Fitting a nanobody to the strands of a DUF177 domain

The nanobody covers a patch made mostly of beta strands on a DUF177 domain-containing protein, where small, uncharged side chains lie among acidic groups and an arginine. Nothing here is measured: the structures are predictions, and every verdict on binding is drawn from them.

The target sequence: MSDCVSLKFPVSQIQENQGLSVSLSVPASLLFAGMDNEVRHDGPVTTALDFTLGGSQILLQARLGGAWIVACCRCLKDHSAVYETDFEETYPLSSDHIDVTGVVRENSLLELPQRSLCSPDCKIPYGENGLEPGQPDPEPKSSPFDALKKLKEN

The starting nanobody: QVQLQESGGGLVQAGGSLRLSCAASGIAISTNFMAWYRQTPGKQRERIAIITPLGITSYVDSVKGRFTISRDDAKNTMYLQMNSLIPEDTAVYYCNLRPMQIRGPGRFWGRGTQVTVSS

A model of the two together, with the target as the first chain:
């Protein structure tokens, strides 16, 4: 059942029905397969779509909800970050199908947290750089450089 | 008609516990996002806990480890278990439902229930 989800909608169906409203549980593999293994989604993307005819175009209004699995920026333990977001798109009536896979993927990815802690009092483990516990970050190695730059590019 | 009804608020001493309930009618909670908000006078409402249709939860830092959101789909009721309460938790607590349908209201709110934590 859950693996029979289609994100392509015939324009003729939308025209014949004078619109279309669907609610879907979109598997993460359909949206995020082949991405960096540091980008992990916890369960499906809950998706509500409403297509409305407006003159020479189709308006999509969409509502997404889901959760990203993110590592604590201090201790690196995983936790879930729940997100909700809405977006709109327009499509020409000249299309045969509307494929929303890309916009659902992109709007879900915009909700990735830049930084996350597993708890408010989580502490950085003692570093391999010979730093004493409690010292400020001495070198850029562990702060802005490595993993955060990869996340920002996704 | 969708209605959300909170209960379980009241006065409690610091260190104590309360359990809030939010009973929903006119809409199923199991397919929608449910959340608890709180508001102190003069401030904006703050979302403190959220639960997804699949039961995945997220909390703001100030309540992590002390509060637990849960739901009972058969009773169509959401809960907030609040432990280790502190005076800063004093607020009106609101139940919120975000429908995963586009048409109609974007969110539903309960009337709120007062929680007062005395020192």
């Amino acid at each position: 059942m859950s693996d029979c989800v289609s994100l392509k909608f015939p324009v003729s169906q939308i025209q014949e029905n004078q619109g279309l409203s669907v609610s879907l549980s979109v598997p993460a593999s359909l949206l995020f397969a082949g991405m960096d293994n540091e980008v992990r989604h916890d369960g499906p993307v809950t998706t509500a779509l409403d297509f409305t005819l407006g003159g020479s175009q189709i308006l999509l209004q969409a509502r997404l909800g889901g959760a990203w699995i993110v590592a604590c920026c201090r201790c690196l333990k995983d936790h879930s970050a729940v997100y909700e977001t809405d977006f709109e798109e327009t499509y020409p009536l000249s299309s045969d199908h509307i494929d929303v896979t890309g916009v659902v993927r992109e709007n879900s990815l915009l909700e990735l947290p830049q930084r996350s802690l597993c708890s408010p009092d989580c502490k950085i483990p003692y570093g391999e750089n010979g730093l004493e516990p409690g010292q400020p970050d001495p070198e850029p190695k562990s702060s802005p450089f490595d993993a955060l730059k990869k996340l920002k590019e996704n | 008609q969708v209605q959300l009804q909170e209960s379980g608020g009241g006065l409690v001493q610091a260190g104590g516990s309360l359990r809030l309930s939010c009973a929903a009618s006119g809409i199923a909670i199991s397919t929608n996002f449910m959340a608890w908000y709180r508001q102190t006078p003069g401030k904006q409402r703050e979302r403190i806990a959220i639960i997804t249709p699949l039961g995945i939860t997220s909390y703001v830092d100030s309540v992590k480890g002390r509060f637990t959101i849960s739901r009972d789909d058969a009773k169509n009721t959401m809960y907030l278990q609040m432990n280790s309460l502190i005076p800063e938790d004093t607020a009106v607590y609101y139940c919120n439902l975000r429908p995963m349908q586009i048409r109609g209201p974007g969110r539903f709110w309960g009337r709120g229930t007062q929680v007062t934590v005395s020192s």

Numbering runs sequentially along each chain, without an antibody scheme. Of the binder's three variable loops, CDR1 and CDR2 gather around target Val82, while CDR3 runs along target Arg63 and reaches Asp50, Glu84 and Asp86. Each candidate is made from, and compared with, the best design so far, called the template.

What does F33L/I56K do to the starting design? It is predicted to impair binding severely. In the template, Phe33 of CDR1 rests on target Thr46, Gly65, Val82 and Glu84, and Ile56 of CDR2 on target Asp42 and Ala67. The candidate cannot be placed reliably, so its contacts are unknown, but leucine may cover too little of the surface beneath the ring.

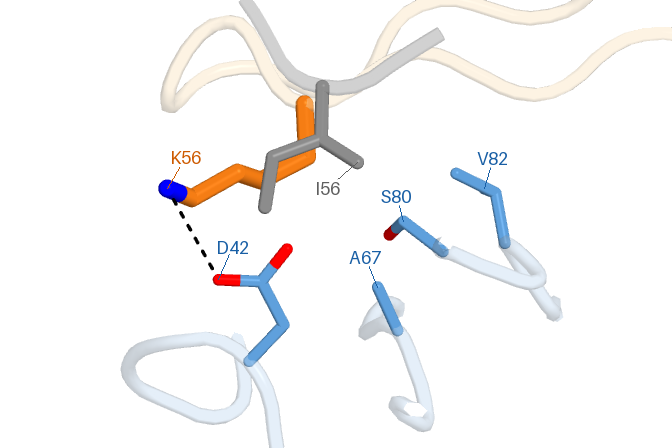
I56K is shown near target Asp42 and Ala67, with the old side chain gray, the new one orange and target residues blue. These views use one predicted model apiece and draw its polar contacts as dashes; the text follows the consensus of the predictions, so the two can differ.

How does P99N/I102P in CDR3 fare? It is predicted to improve binding greatly and becomes the template. Binder Asn99 keeps proline's backbone hydrogen bond to target Arg63. Pro102 retains isoleucine's contacts with target Ala48 and Asp50 but trades Gln61, Ala62 and Arg63 for Ser21. New hydrogen bonds join binder Arg103 to target Ser21, the binder's Gly104 backbone to target Arg63, and framework Arg47 to the backbone of target Val82. Moving the rigid proline may shape the loop to suit the strands, though neither mutation can be credited alone.

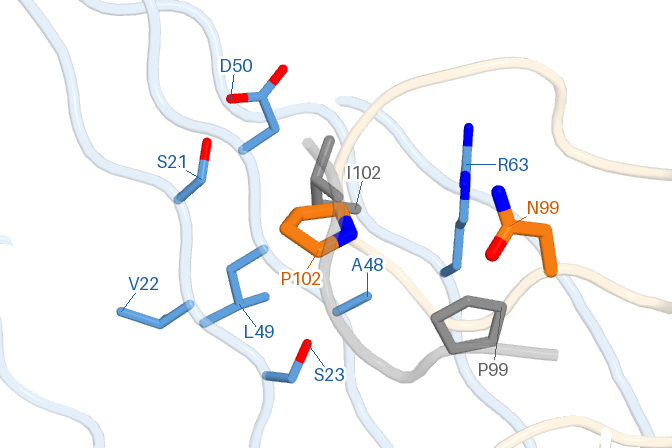
P99N/I102P is shown with target Ser21, Ala48, Asp50 and Arg63.

What follows from I56L/T57L in CDR2? A large loss of binding is predicted. Binder Leu56 still meets target Asp42 but loses Ala67, while position 57 only grazes target Ser80 and Val82 before and after. Both original residues branch next to the backbone, which favors extended chain, so leucines may support this segment less well.

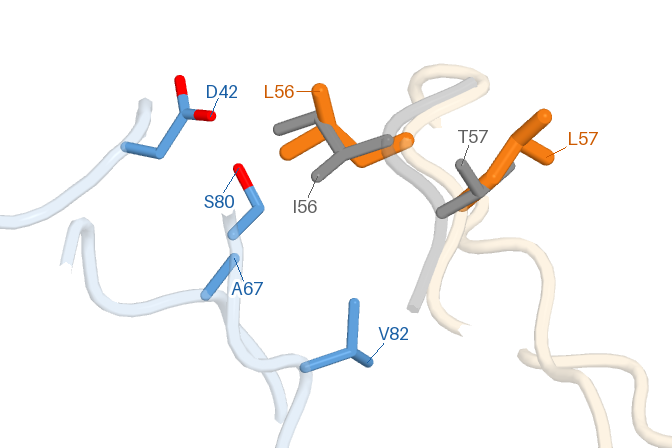
I56L/T57L appears beside target Asp42, Ala67, Ser80 and Val82.

How does CDR3 take P102F/P105Q? The pair is predicted to impair binding sharply. Binder Phe102 replaces proline's packing against target Ser21, Ala48 and Asp50 with a backbone hydrogen bond to Arg63, and position 105 stays peripheral. The nanobody shifts, and its Gln101 loses a backbone bond to that arginine, suggesting that the altered loop no longer fits its old seat.

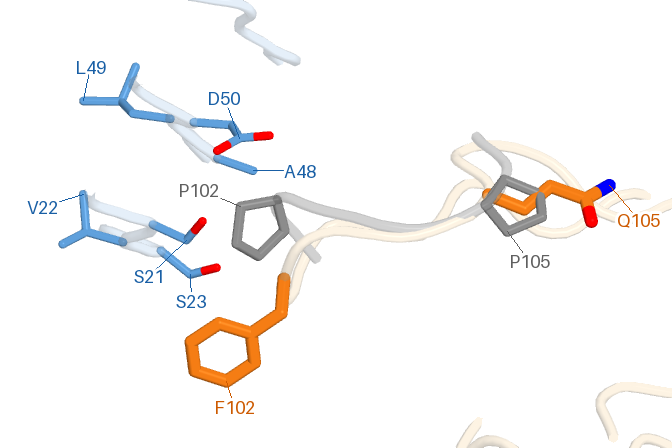
P102F/P105Q is drawn with target Ser21, Ala48 and Asp50.

What about I50F/R98K, in CDR2 and CDR3? Predicted binding is greatly impaired, and no dependable complex emerges. Template Ile50 lies against target Val82 and Glu84, while Arg98 forms salt bridges with target Glu84 and Asp86. Lysine preserves the charge, so crowding by the new ring is a plausible cause.

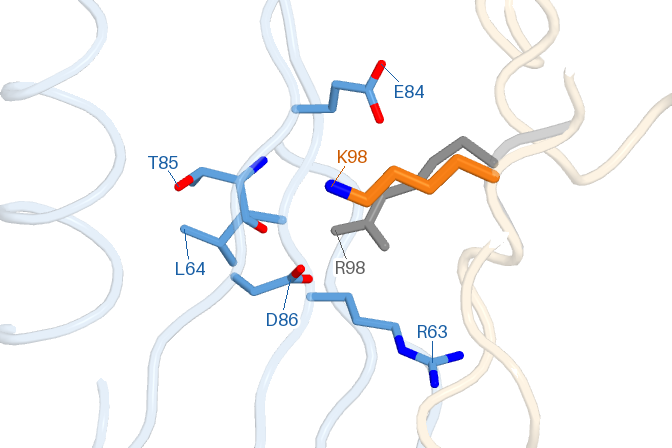
R98K is overlaid on the template's pose near target Arg63, Glu84 and Asp86.

Does I56T/M100F change the fit? It is predicted to impair binding. In CDR2, the smaller Thr56 only brushes target Asp42 and Ala67. In CDR3, Phe100 keeps methionine's contacts with target Thr46, Arg63 and Leu64, adding Thr47, Gly65 and a backbone hydrogen bond to Ser23. However, binder Arg103 loses its salt bridge to target Asp50, and Gly104 its bond to target Arg63. The gains apparently fail to cover the losses.

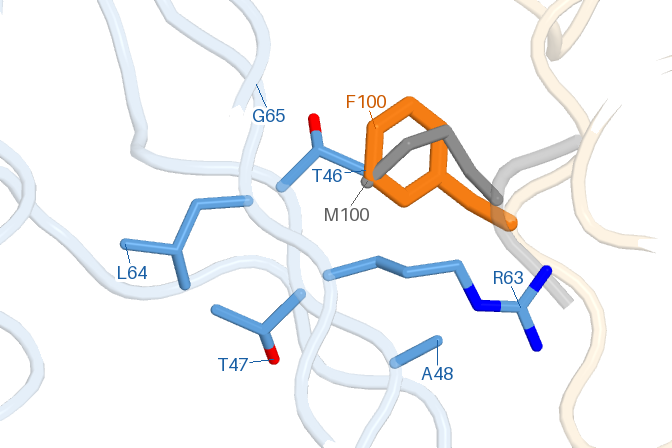
M100F is shown among target Thr46, Thr47, Arg63, Leu64 and Gly65.

What comes of R98K/G106P in CDR3? This candidate is predicted to improve binding, and both mutations join the template. Binder Lys98 keeps the salt bridges to target Glu84 and Asp86 and a hydrogen bond to the Thr85 backbone, without arginine's close approach to the target's positive Arg63. Pro106, like glycine, hardly meets the target, but neighboring Arg107 gains a salt bridge to target Asp86. Less repulsion, a stiffer loop or both could be responsible. The result also casts more suspicion on I50F in the earlier pair.

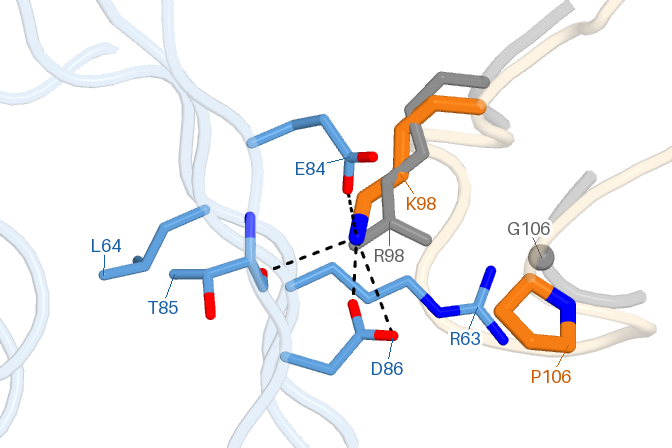
R98K/G106P appears with target Arg63, Glu84, Thr85 and Asp86.

Where does F33I/R107N lead? It is predicted to impair binding heavily, leaving the nanobody's position uncertain. CDR1 gives up the ring that now covers target Thr46, Gly65, Gly66 and Val82, and CDR3 gives up a charge paired with target Glu84 and Asp86. Either loss could account for the result.

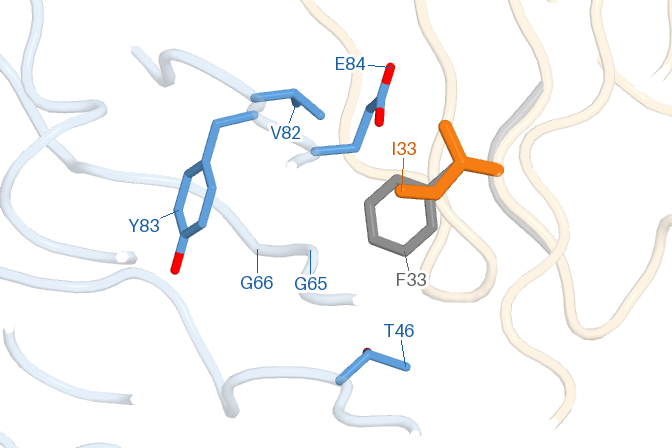
F33I is laid onto the template's pose beside target Thr46, Gly65, Gly66 and Val82.

What is the effect of S58D/K98D? The two aspartates are predicted to impair binding. In CDR2, Asp58 loses serine's contact with target Ala81 but stays on Val82 and hydrogen-bonds to its backbone. In CDR3, Asp98 forfeits both of lysine's salt bridges and sets a negative charge beside target Glu84, which seems the likelier cost.

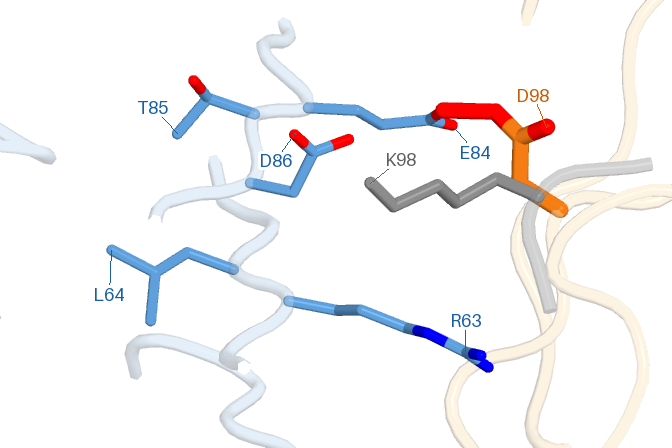
K98D is drawn near target Glu84, Thr85 and Asp86.

How does F33V/L54P compare? Binding is predicted to be far weaker, with no convincing placement on the target. Valine in CDR1 probably cannot span the flat patch at target Gly65 and Gly66 as phenylalanine does. Proline removes the leucine that touches target Pro44 and may also distort CDR2.

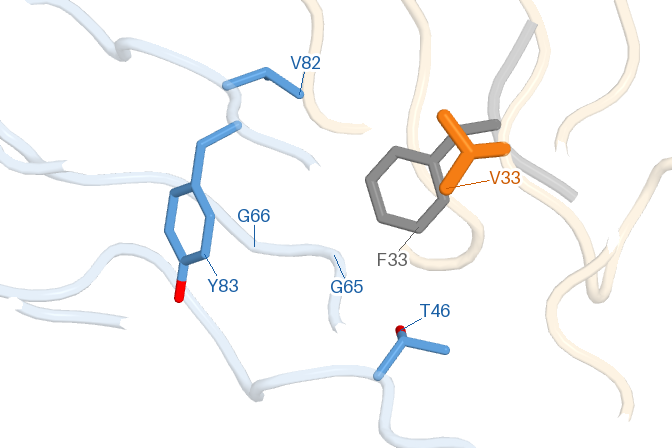
F33V is shown with target Thr46, Gly65, Gly66 and Val82.

What happens with G104D/P105H in CDR3? It is predicted to impair binding greatly, and the bound arrangement is unresolved. Template Gly104 bonds through its backbone to target Arg63, which Pro105 only skims. An acid near arginine might look attractive, but the loop may need glycine's small size or backbone freedom, and losing proline could also reshape it.

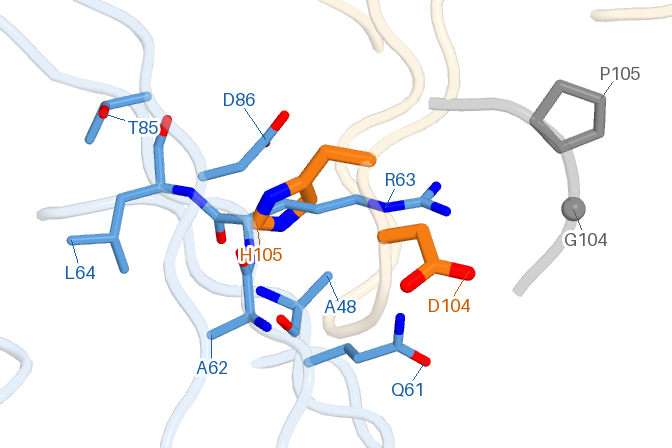
G104D/P105H is overlaid on the template's pose near target Gln61, Arg63 and Asp86.

And S58M/K98H? The prediction is a severe impairment of binding. Binder Met58 touches target Ala81 and Val82 just as serine does. His98 hydrogen-bonds to target Glu84 but, being mostly uncharged at neutral pH, replaces neither salt bridge. Framework Arg47 and Lys64 also lose their bonds to the backbones of target Val82 and Leu117, so the cost may be widely spread.

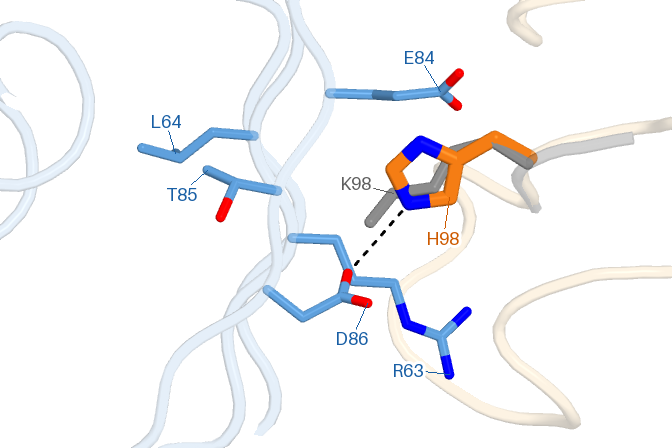
K98H appears beside target Glu84, Thr85 and Asp86.

What does S58T/N99Q do? Although each side chain grows by only one carbon, the pair is predicted to impair binding drastically. Template Ser58 sits against target Ala81 and Val82, and Asn99 bonds through its backbone to target Arg63. The candidate yields no trustworthy complex, and the old contacts do not explain so large an effect.

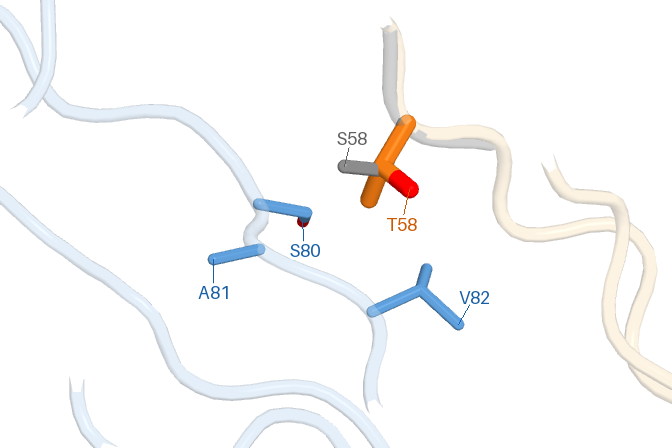
S58T is laid onto the template's pose by target Ser80, Ala81 and Val82.

How does the interface respond to L54M/G104W? Predicted binding falls steeply. Met54 in CDR2 preserves leucine's contact with target Pro44, whereas Trp104 in CDR3 loses the backbone bond to target Arg63 and finds no lasting partner. Binder Lys98 also loses its bond to target Thr85, consistent with a disturbed CDR3.

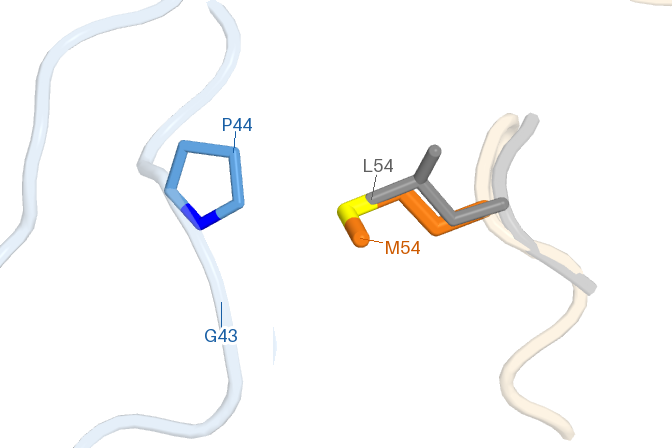
L54M is drawn next to target Gly43 and Pro44.

What results from G104N/P106K in CDR3? It is predicted to impair binding strongly, with no reliable docking. The mutations replace the glycine bonded to target Arg63 and the proline at the fringe of target Arg63 and Asp86. A need for glycine would again fit, though lysine may also loosen the loop or repel that arginine.

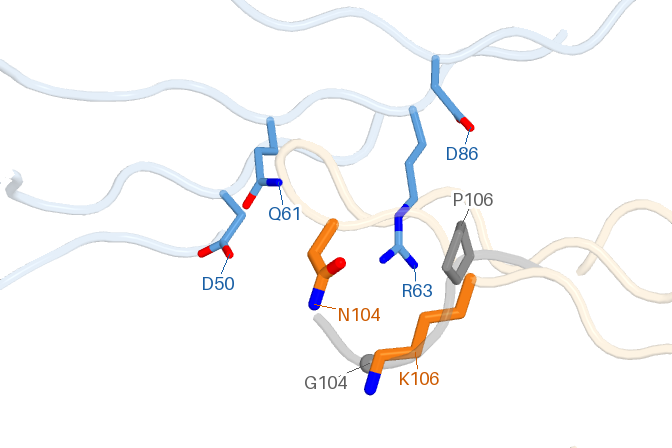
G104N/P106K is overlaid on the template's pose with target Asp50, Gln61, Arg63 and Asp86.

How does K98S/P102T turn out? This CDR3 pair is predicted to impair binding greatly. Binder Pro102 rests only on target Ser21 in the current template, and threonine adds Val22, Ser23 and Ala48. Ser98, however, offers a hydrogen bond to target Glu84 in place of the salt bridges. Broader contact apparently cannot make up for lost charge, lost rigidity or both.

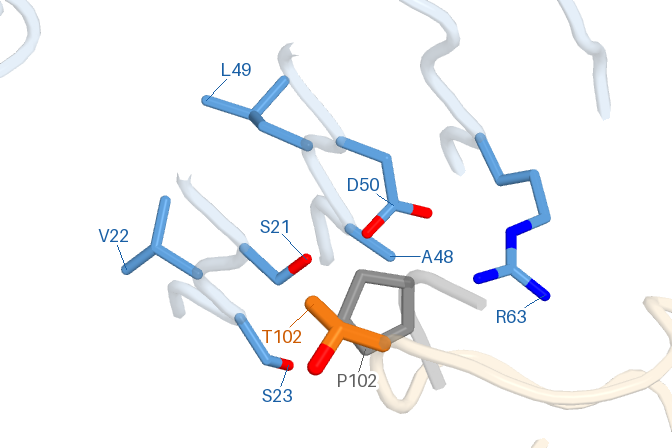
P102T is shown among target Ser21, Val22, Ser23 and Ala48.

What of N99L/P102A, also in CDR3? Much weaker binding is predicted, and the complex is too uncertain to read. In the template, these positions supply a backbone bond to target Arg63 and packing against target Ser21. Leucine and alanine could in principle do both, so the difficulty may lie in loop shape.

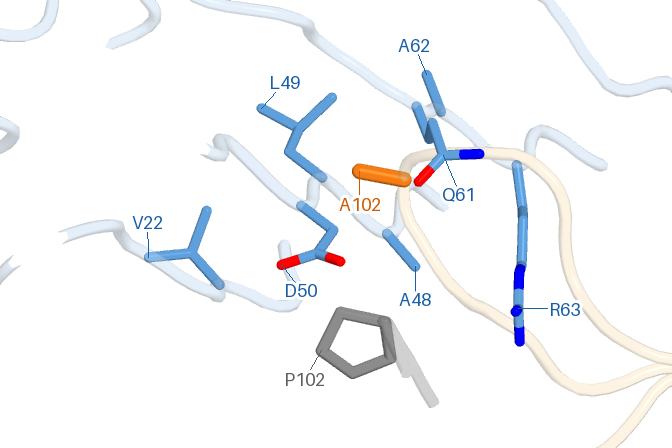
P102A is laid onto the template's pose near target Ala48, Asp50 and Arg63.

What does P102M/R103E bring to CDR3? It is predicted to impair binding severely, with no credible bound position. Template Pro102 touches target Ser21, and Arg103 hydrogen-bonds to that serine while forming a salt bridge with target Asp50. Glutamate would probably repel the aspartate, and methionine removes proline's constraint on the backbone.

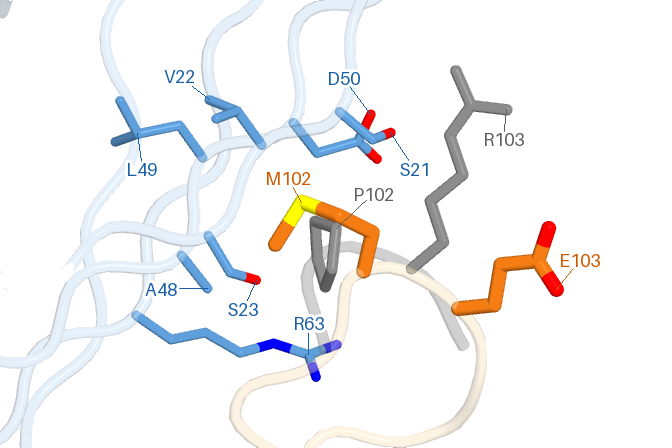
P102M/R103E appears with target Ser21, Ala48 and Asp50.

The best design overall carries R98K/P99N/I102P/G106P. Its interface is modelled with confidence, and it is predicted to bind far better than the starting nanobody.

Its sequence: QVQLQESGGGLVQAGGSLRLSCAASGIAISTNFMAWYRQTPGKQRERIAIITPLGITSYVDSVKGRFTISRDDAKNTMYLQMNSLIPEDTAVYYCNLKNMQPRGPPRFWGRGTQVTVSS

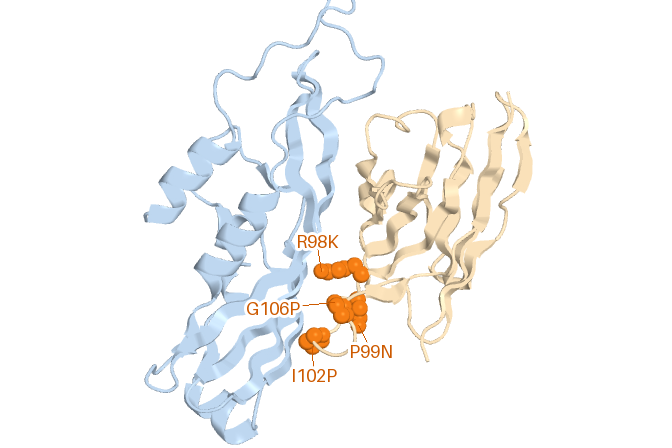
The whole final complex shows the target in pale blue and the binder in pale orange, with side chains that differ from the start as orange spheres.

Because every candidate changes two residues, preferences at single positions remain inferences. The predictions favor a CDR3 that meets the target's acids with positive charges: Lys98 and Arg107 facing target Glu84 and Asp86, and Arg103 facing target Asp50. They also favor a loop whose backbone bonds to target Arg63 at Asn99, Gln101 and Gly104, with Met100 lying alongside and prolines at 102 and 106 plausibly holding the shape.

Outside CDR3, the favored binder lays the aromatic Phe33 over target Gly65 and Gly66 and surrounds target Val82 with the modestly sized Ile50, Thr52 and Ser58. Its nonpolar Leu54 and Ile56 meet target Pro44 and Ala67, while framework Asp61 and Lys64 reach the target loop at Leu117. The predictions argue against shrinking binder Phe33, neutralizing or reversing the CDR3 charges, giving position 104 a side chain, or adding bulk that gains packing while existing salt bridges and backbone bonds are lost.